Recognition of a Vibrio cad operon activator by a helical minibinder

The target is the transcriptional activator of the cad operon from Vibrio ishigakensis, possibly a single domain of it: MKNQKVQFRIDEWLFVPYEDKFILHGETIVIDNRLSKLFHFLCENPDIVFSRDELINEVWNGSILSDQVITQAIFELRKILKQHGNHPYGYIVTVPKRGYKLDATVERIIEPAKGLLRVSSKKKSSSNC

The starting binder has 63 residues: QINWEFFSKKQRQVVYVMKDLQELLKNSSGKNGKKLKKMIKEEIKEFAKKNGLEDIEKYFLSQ

The predicted pose of the binder on its target:
Amino acid sequence: MKNQKVQFRIDEWLFVPYEDKFILHGETIVIDNRLSKLFHFLCENPDIVFSRDELINEVWNGSILSDQVITQAIFELRKILKQHGNHPYGYIVTVPKRGYKLDATVERIIEPAKGLLRVSSKKKSSSNC
Amino acid sequence: QINWEFFSKKQRQVVYVMKDLQELLKNSSGKNGKKLKKMIKEEIKEFAKKNGLEDIEKYFLSQ
Repeated sequence: MKNQKVQFRIDEWLFVPYEDKFILHGETIVIDNRLSKLFHFLCENPDIVFSRDELINEVWNGSILSDQVITQAIFELRKILKQHGNHPYGYIVTVPKRGYKLDATVERIIEPAKGLLRVSSKKKSSSNC
Repeated sequence: QINWEFFSKKQRQVVYVMKDLQELLKNSSGKNGKKLKKMIKEEIKEFAKKNGLEDIEKYFLSQ
């Protein structure tokens, strides 16, 4: 039984981790599952600092053994969030000598029984225009 | 070298982001190819320009 039909809203962003995508202004941006898993973990734990080792263990069960992989994943997420939105550094802050945290107000959206909140009532929005 | 007194809290965070990018840039030499390196350098420049940090960007572009 999975409770993974969760979505997250940050400013105008909608993040849909179980579909590996962001939605912004009706535009869908598909991301690598590796990035999706990392951002999902950060969205579940906003404003908490995690070291590179903690991220490797919590997100990938230690399957990724290089700090460079984490740094590259953070770079790619920041680039997406900065390039398509207006945030100055893509919400993910570096805490010197400690690690990374998501510095954002995160709204967690859950549909417990029938699949995700469609965003369809919200999504009138213009994905078709 | 960086005098933090002259930077806002937001600028300080951007400097840390640029330092992360510099570290990635240094570690990508010879292993990740020219395209990734070019993308990282462009991001460092963009972060500096967007946040009023052009005067220090060169310290992050060197490896």

The site on the target includes Arg52, Gln68, Thr71, Gln72, Phe75, Arg78, Lys79 and Lys82 in helices, Ile92, Val93, Thr94 and Tyr100 in strands, and Pro88, Tyr89 and Pro96 in loops. Every structure and binding effect described here is computed, and none has been measured. Each trial alters the running best, which is at first the starting binder, a design with no reliable placement on the target.

Trial 1. The binder receives D20V and E23I in its first helix and E46D and N51S in its second. With the starting position uncertain, none of the old residues has an assignable partner. Predicted binding is weaker, and the starting design is retained. The variant also lacks a dependable placement, so contacts cannot explain the difference.

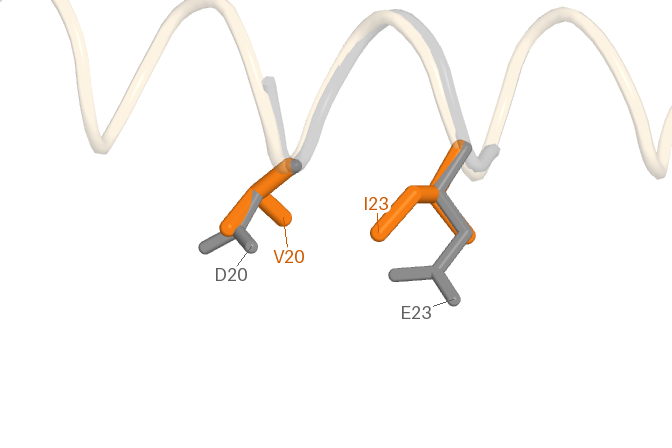
D20V and E23I with the old binder laid onto the new pose, old side chains gray and new ones orange; target residues, blue in these close-ups, are too distant to be drawn here. Each close-up shows one of several predicted models, with close polar atoms joined by dashes; the text counts only contacts that most of the models share.

Trial 2. V17I lengthens a branched side chain in the binder's first helix by one carbon. The valine has no established contact. The variant is predicted to bind better and becomes the running best. It now takes a defined position, with Ile17 lying against the target's Arg78 and Tyr89. The extra carbon probably reaches a surface formed by the arginine's hydrocarbon stem and the tyrosine ring, helping to seat the helix.

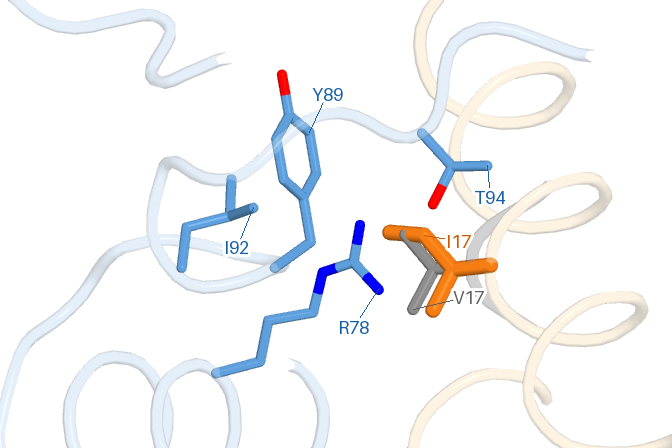
V17I with target Arg78, Tyr89, Ile92 and Thr94.

Trial 3. V14A and L21D alter the first helix, and K31A alters a binder loop. Val14 only grazes the target's Tyr89, Leu21 rests on its Phe75, and Lys31 has no lasting partner. Predicted binding is stronger, and all three replacements are carried forward. Neither alanine contacts the target consistently, while Asp21 still meets Phe75. The binder's Asp20 gives up its hydrogen bond and packing with Tyr100 and packs against Thr94, a contact that the binder's Gln13 loses. Added negative charge may suit this basic site, but the gain cannot be assigned to any one replacement.

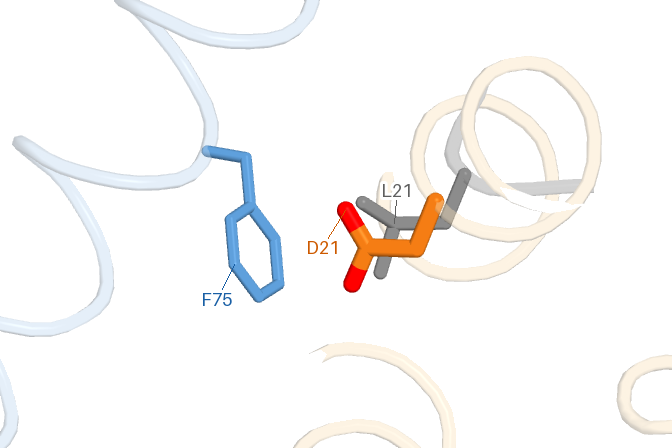
L21D with target Phe75.

Trial 4. K10R exchanges one positive side chain for another early in the first helix, where Lys10 makes no persistent contact. Predicted binding is essentially unchanged, and the running best keeps its lysine. Arg10 does reach the target's Pro88, but this touch at the edge of the site apparently adds little.

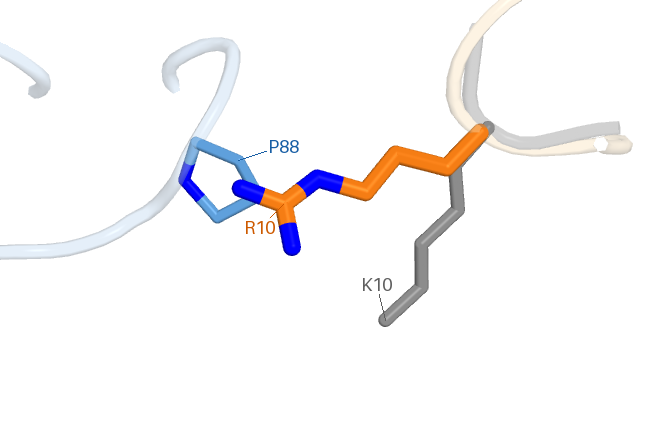
K10R with target Pro88.

Trial 5. F47R puts a flexible, charged side chain in the binder's second helix, in place of a ring that lies against the target's Lys82 and Tyr89. The resulting design is predicted to bind better and takes over as the running best. Arg47 has no regular partner, and the binder's Leu24 loses contact with Gln68. Two salt bridges appear, however, from binder Glu43 to target Lys79 and from binder Glu46 to target Lys82. Removing the ring may let the helix settle where its acids can reach these lysines, which would make the benefit indirect.

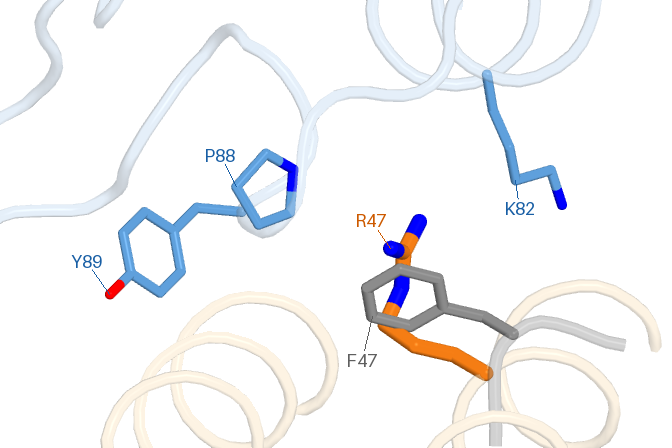
F47R with target Lys82, Pro88 and Tyr89.

Trial 6. Q13P and L24M in the first helix are combined with K50I in the second. Gln13 packs against the target's Tyr89 and Val93, Leu24 covers Thr71, Gln72 and Phe75, and Lys50 is unengaged. Predicted binding is weaker, so the set is dropped. Met24 keeps the leucine's partners and Ile50 reaches Lys82 and Pro88, but Pro13 retains only Tyr89. The binder also loses the contacts of Lys10 with Pro88, Tyr16 with Thr94 and Asn27 with Gln68. Proline lacks the backbone hydrogen that a helix uses for bonding, so distortion at position 13 is a plausible cause, though it is not tested alone.

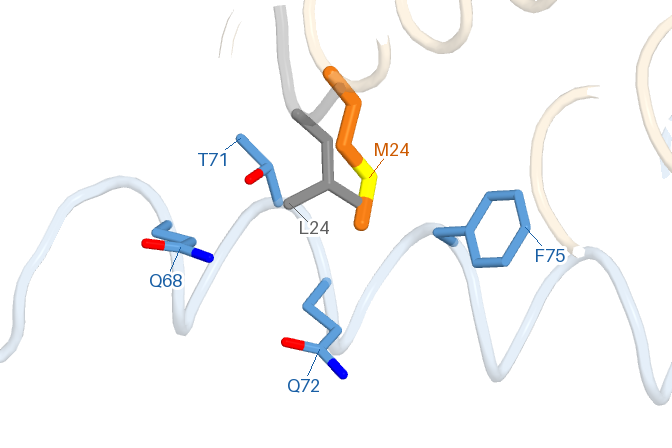
L24M with target Gln68, Thr71, Gln72 and Phe75.

Trial 7. M39E introduces an acid into the second helix, where the methionine lies against the target's Phe75 and Lys79. The variant is predicted to bind about as well as the running best, and Met39 stays. Glu39 forms a salt bridge with Lys79, but it no longer packs on Phe75, and the binder's Glu43 loses its own bridge to that lysine. One ion pair seems simply to substitute for another.

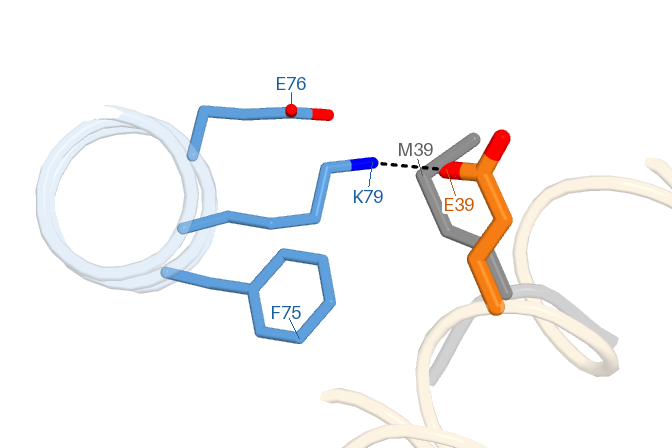
M39E with target Phe75, Glu76 and Lys79.

Trial 8. Four replacements come together: I17V, D20H, D21L and K50L. Ile17 packs against the target's Arg78, while Asp20 forms a salt bridge with that arginine and both hydrogen-bonds to and packs against Thr94. Asp21 touches Phe75, and Lys50 has no stable partner. Predicted binding is much weaker, and none of the four is kept. The binder no longer has a reliable placement. The likely reason is that both contacts with Arg78 are disturbed at once: valine undoes the gain of trial 2, and histidine lacks the aspartate's negative charge. The separate contributions remain unresolved.

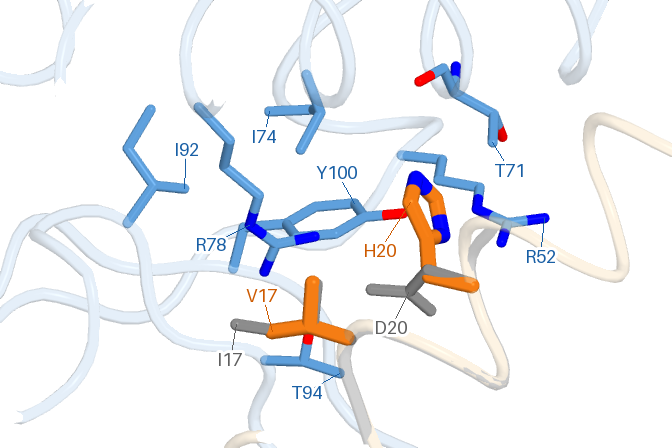
D20H and I17V, with the variant laid onto the earlier design's pose, near target Arg52, Thr71, Arg78, Thr94 and Tyr100.

Trial 9. Y16F removes the hydroxyl from a first-helix ring that rests on the target's Thr94 and Pro96. There is no appreciable change in predicted binding, and the tyrosine is retained. Phe16 keeps both contacts, which suggests that the ring does the work and the hydroxyl is dispensable.

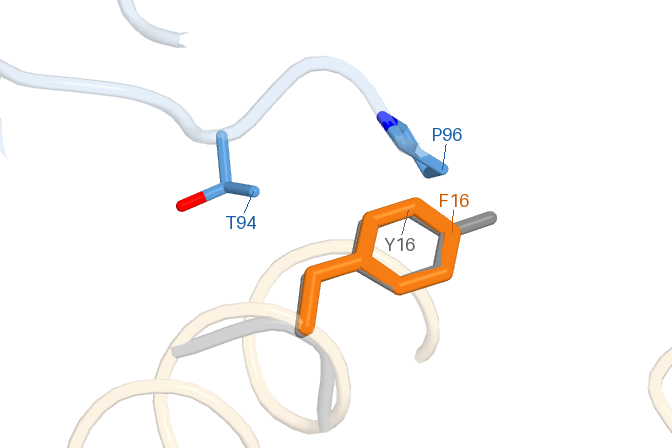
Y16F with target Thr94 and Pro96.

Trial 10. L24E places a carboxylate where the binder's leucine spans the target's Thr71, Gln72 and Phe75. This design is predicted to bind far worse and is discarded. Its position on the target becomes uncertain. The leucine's three partners are all uncharged, so a glutamate there would probably have to shed water without gaining a countercharge. Although the site is rich in basic residues, this patch appears to need a nonpolar side chain.

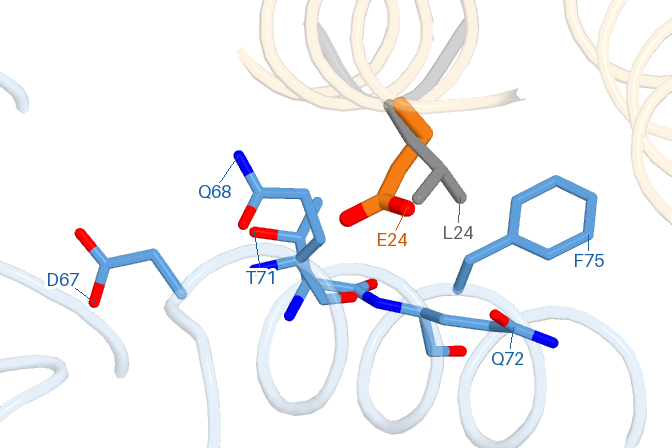
L24E, with the variant laid onto the earlier design's pose, near target Asp67, Gln68, Thr71, Gln72 and Phe75.

Trial 11. I17E substitutes an acid for the binder isoleucine that lies along the target's Arg78. Predicted binding is weaker, and Ile17 remains. Glu17 still packs against the arginine but forms no salt bridge with it. Arg78 already pairs with the binder's Asp20 in the running best, and seems to offer position 17 mainly a packing surface, for which isoleucine is better suited.

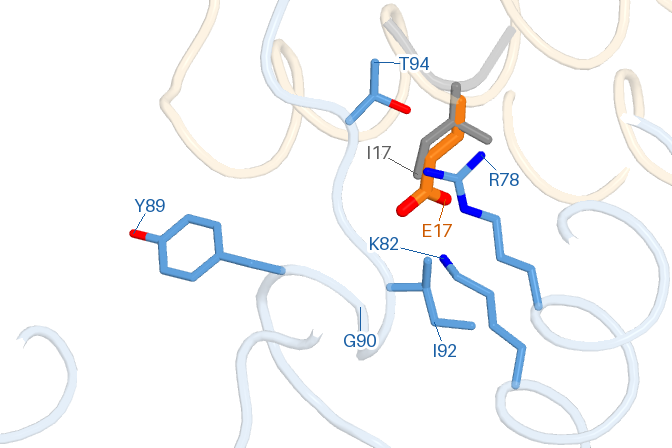
I17E with target Arg78, Lys82, Tyr89, Ile92 and Thr94.

Trial 12. I17D tries a shorter acid at the same position, again replacing the isoleucine against Arg78. Here predicted binding is much weaker, and the running best stands. No dependable placement survives. The four residues tried suggest that both reach and nonpolar character matter. Isoleucine has both, glutamate is long enough to preserve some packing, and the shorter valine and aspartate each leave the binder without a settled position.

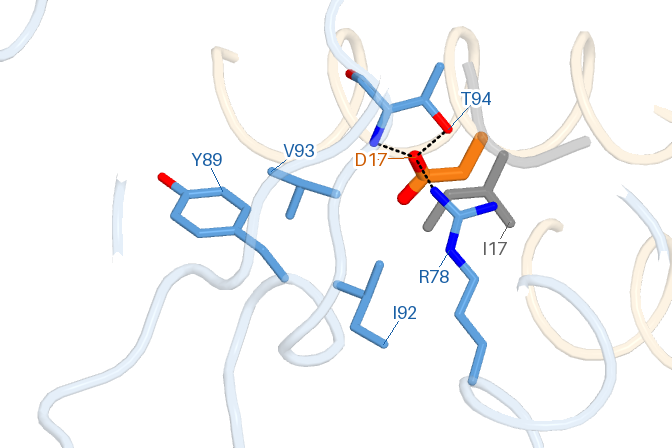
I17D with target Arg78, Tyr89, Ile92, Val93 and Thr94.

Trial 13. I40F enlarges a second-helix side chain that contacts the target's Phe75. The variant is predicted to bind far worse, so Ile40 is kept. Phe40 still touches Phe75, and the binder's Asp20 even regains its hydrogen bond to Tyr100, so the contacts do not account for the loss. The larger ring may crowd the interface or disturb the packing between the binder's helices.

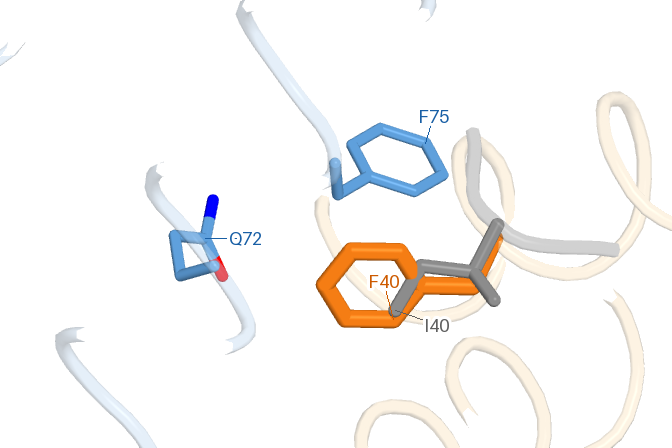
I40F with target Gln72 and Phe75.

Trial 14. E23M and L24F in the first helix accompany E43D in the second. Glu23 forms a salt bridge with the target's Arg52, and Leu24 covers Thr71, Gln72 and Phe75. Glu43 packs against Phe75 and Lys79 and bridges to both Lys79 and Lys82. Predicted binding is much weaker, and the combination is rejected. Met23 has no lasting partner, Asp43 keeps Phe75 and Lys82 but loses Lys79, and the binder's Arg47 comes close to the like charge of Lys82. Phe24 adds Gln68 to the leucine's contacts. Poorer charge pairing is a reasonable explanation, although the bulk of Phe24 could also contribute.

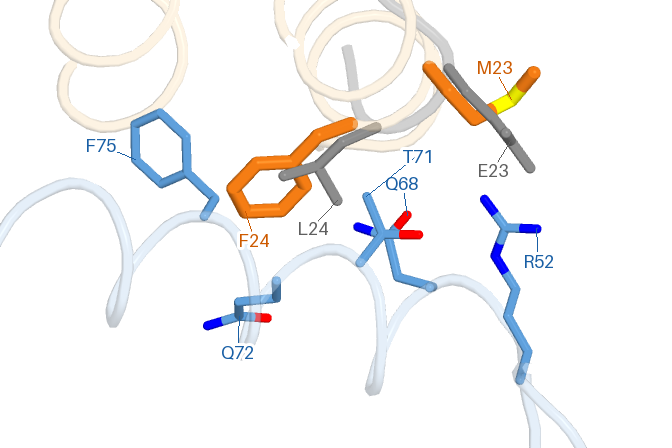
L24F and E23M with target Arg52, Gln68, Thr71, Gln72 and Phe75.

Trial 15. K9P and K10R alter the early part of the first helix, and K45R and K50E alter the second. In the running best, Lys9 packs against the target's Tyr89 and Lys10 now lies against Pro88 and Tyr89, while Lys45 and Lys50 have no regular partners. This design is predicted to bind better, and all four replacements are adopted. Glu50 forms a salt bridge with Lys82, and Arg10 keeps the lysine's contacts while adding a hydrogen bond to the backbone of Pro88. Pro9 only brushes Tyr89, and Arg45 stays unengaged. Since K10R alone makes no difference in trial 4, the charge reversal at position 50 is an attractive explanation, but that earlier test used a different background and the credit cannot be divided. Proline may be tolerated at 9 because helices accommodate it more easily near their start.

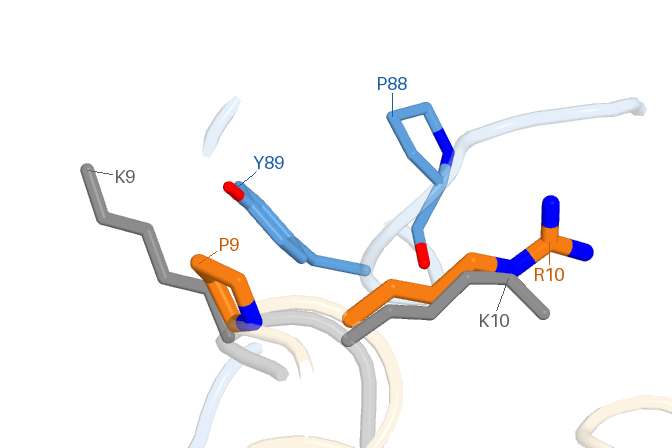
K10R and K9P with target Pro88 and Tyr89.

Trial 16. Y16L and L24S in the first helix are joined by E43M in the second. Tyr16 rests on the target's Thr94 and Pro96, Leu24 covers Thr71, Gln72 and Phe75, and Glu43 touches Phe75 and bridges to Lys82. Predicted binding is far weaker, leaving the running best as it is. Leu16 holds only Pro96, and Ser24 scarcely reaches Thr71 and Phe75. Met43 packs against Phe75, Lys79 and Lys82 but cannot form an ion pair, and the binder's Arg10 loses Tyr89. Reduced packing in two places and a missing salt bridge may all share in the loss.

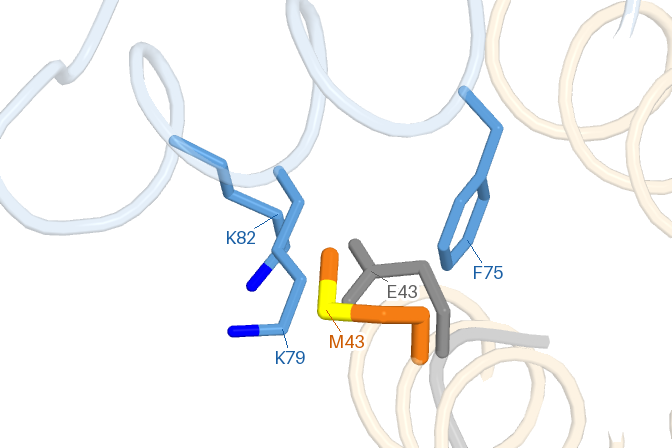
E43M with target Phe75, Lys79 and Lys82.

The best design overall comes from trial 15 and carries K9P, K10R, V14A, V17I, L21D, K31A, K45R, F47R and K50E. It is predicted to bind far better than the starting design, through a confidently modelled interface. Its sequence is: QINWEFFSPRQRQAVYIMKDDQELLKNSSGANGKKLKKMIKEEIRERAKENGLEDIEKYFLSQ

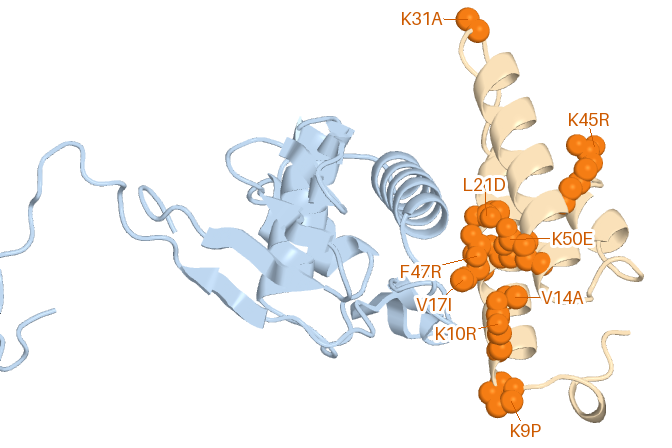
The whole final complex, with the target pale blue, the binder pale orange and the side chains that differ from the start as orange spheres.

Against this target, the predictions favor two helices with nonpolar side chains at the center of the contact. Isoleucine at binder position 17 lies along the target's Arg78, and leucine at 24 covers Thr71, Gln72 and Phe75. The binder's Asp21, Met39, Ile40 and Glu43 also gather around Phe75, with Leu36 against Gln72. Toward the target's strand and loops, an aromatic ring at 16, either tyrosine or phenylalanine, rests on Thr94 and Pro96. Gln13 packs against Tyr89 and Val93 and hydrogen-bonds to the backbone of Thr94, while Arg10 engages Pro88 and Tyr89.

Around this center, the predictions favor acids that can reach the target's basic residues: Asp20 for Arg78, Glu23 for Arg52, and Glu43, Glu46 and Glu50 for Lys82. Support for these pairs comes from modelled contacts and combined replacements, so their individual worth is uncertain. Single replacements argue more directly against valine or an acid at 17, glutamate at 24, and phenylalanine at 40 or 47. Proline at 13 and serine at 24 are also suspect, though each is seen only in combination. An added contact counts for little when it displaces an existing one or crowds its neighbors.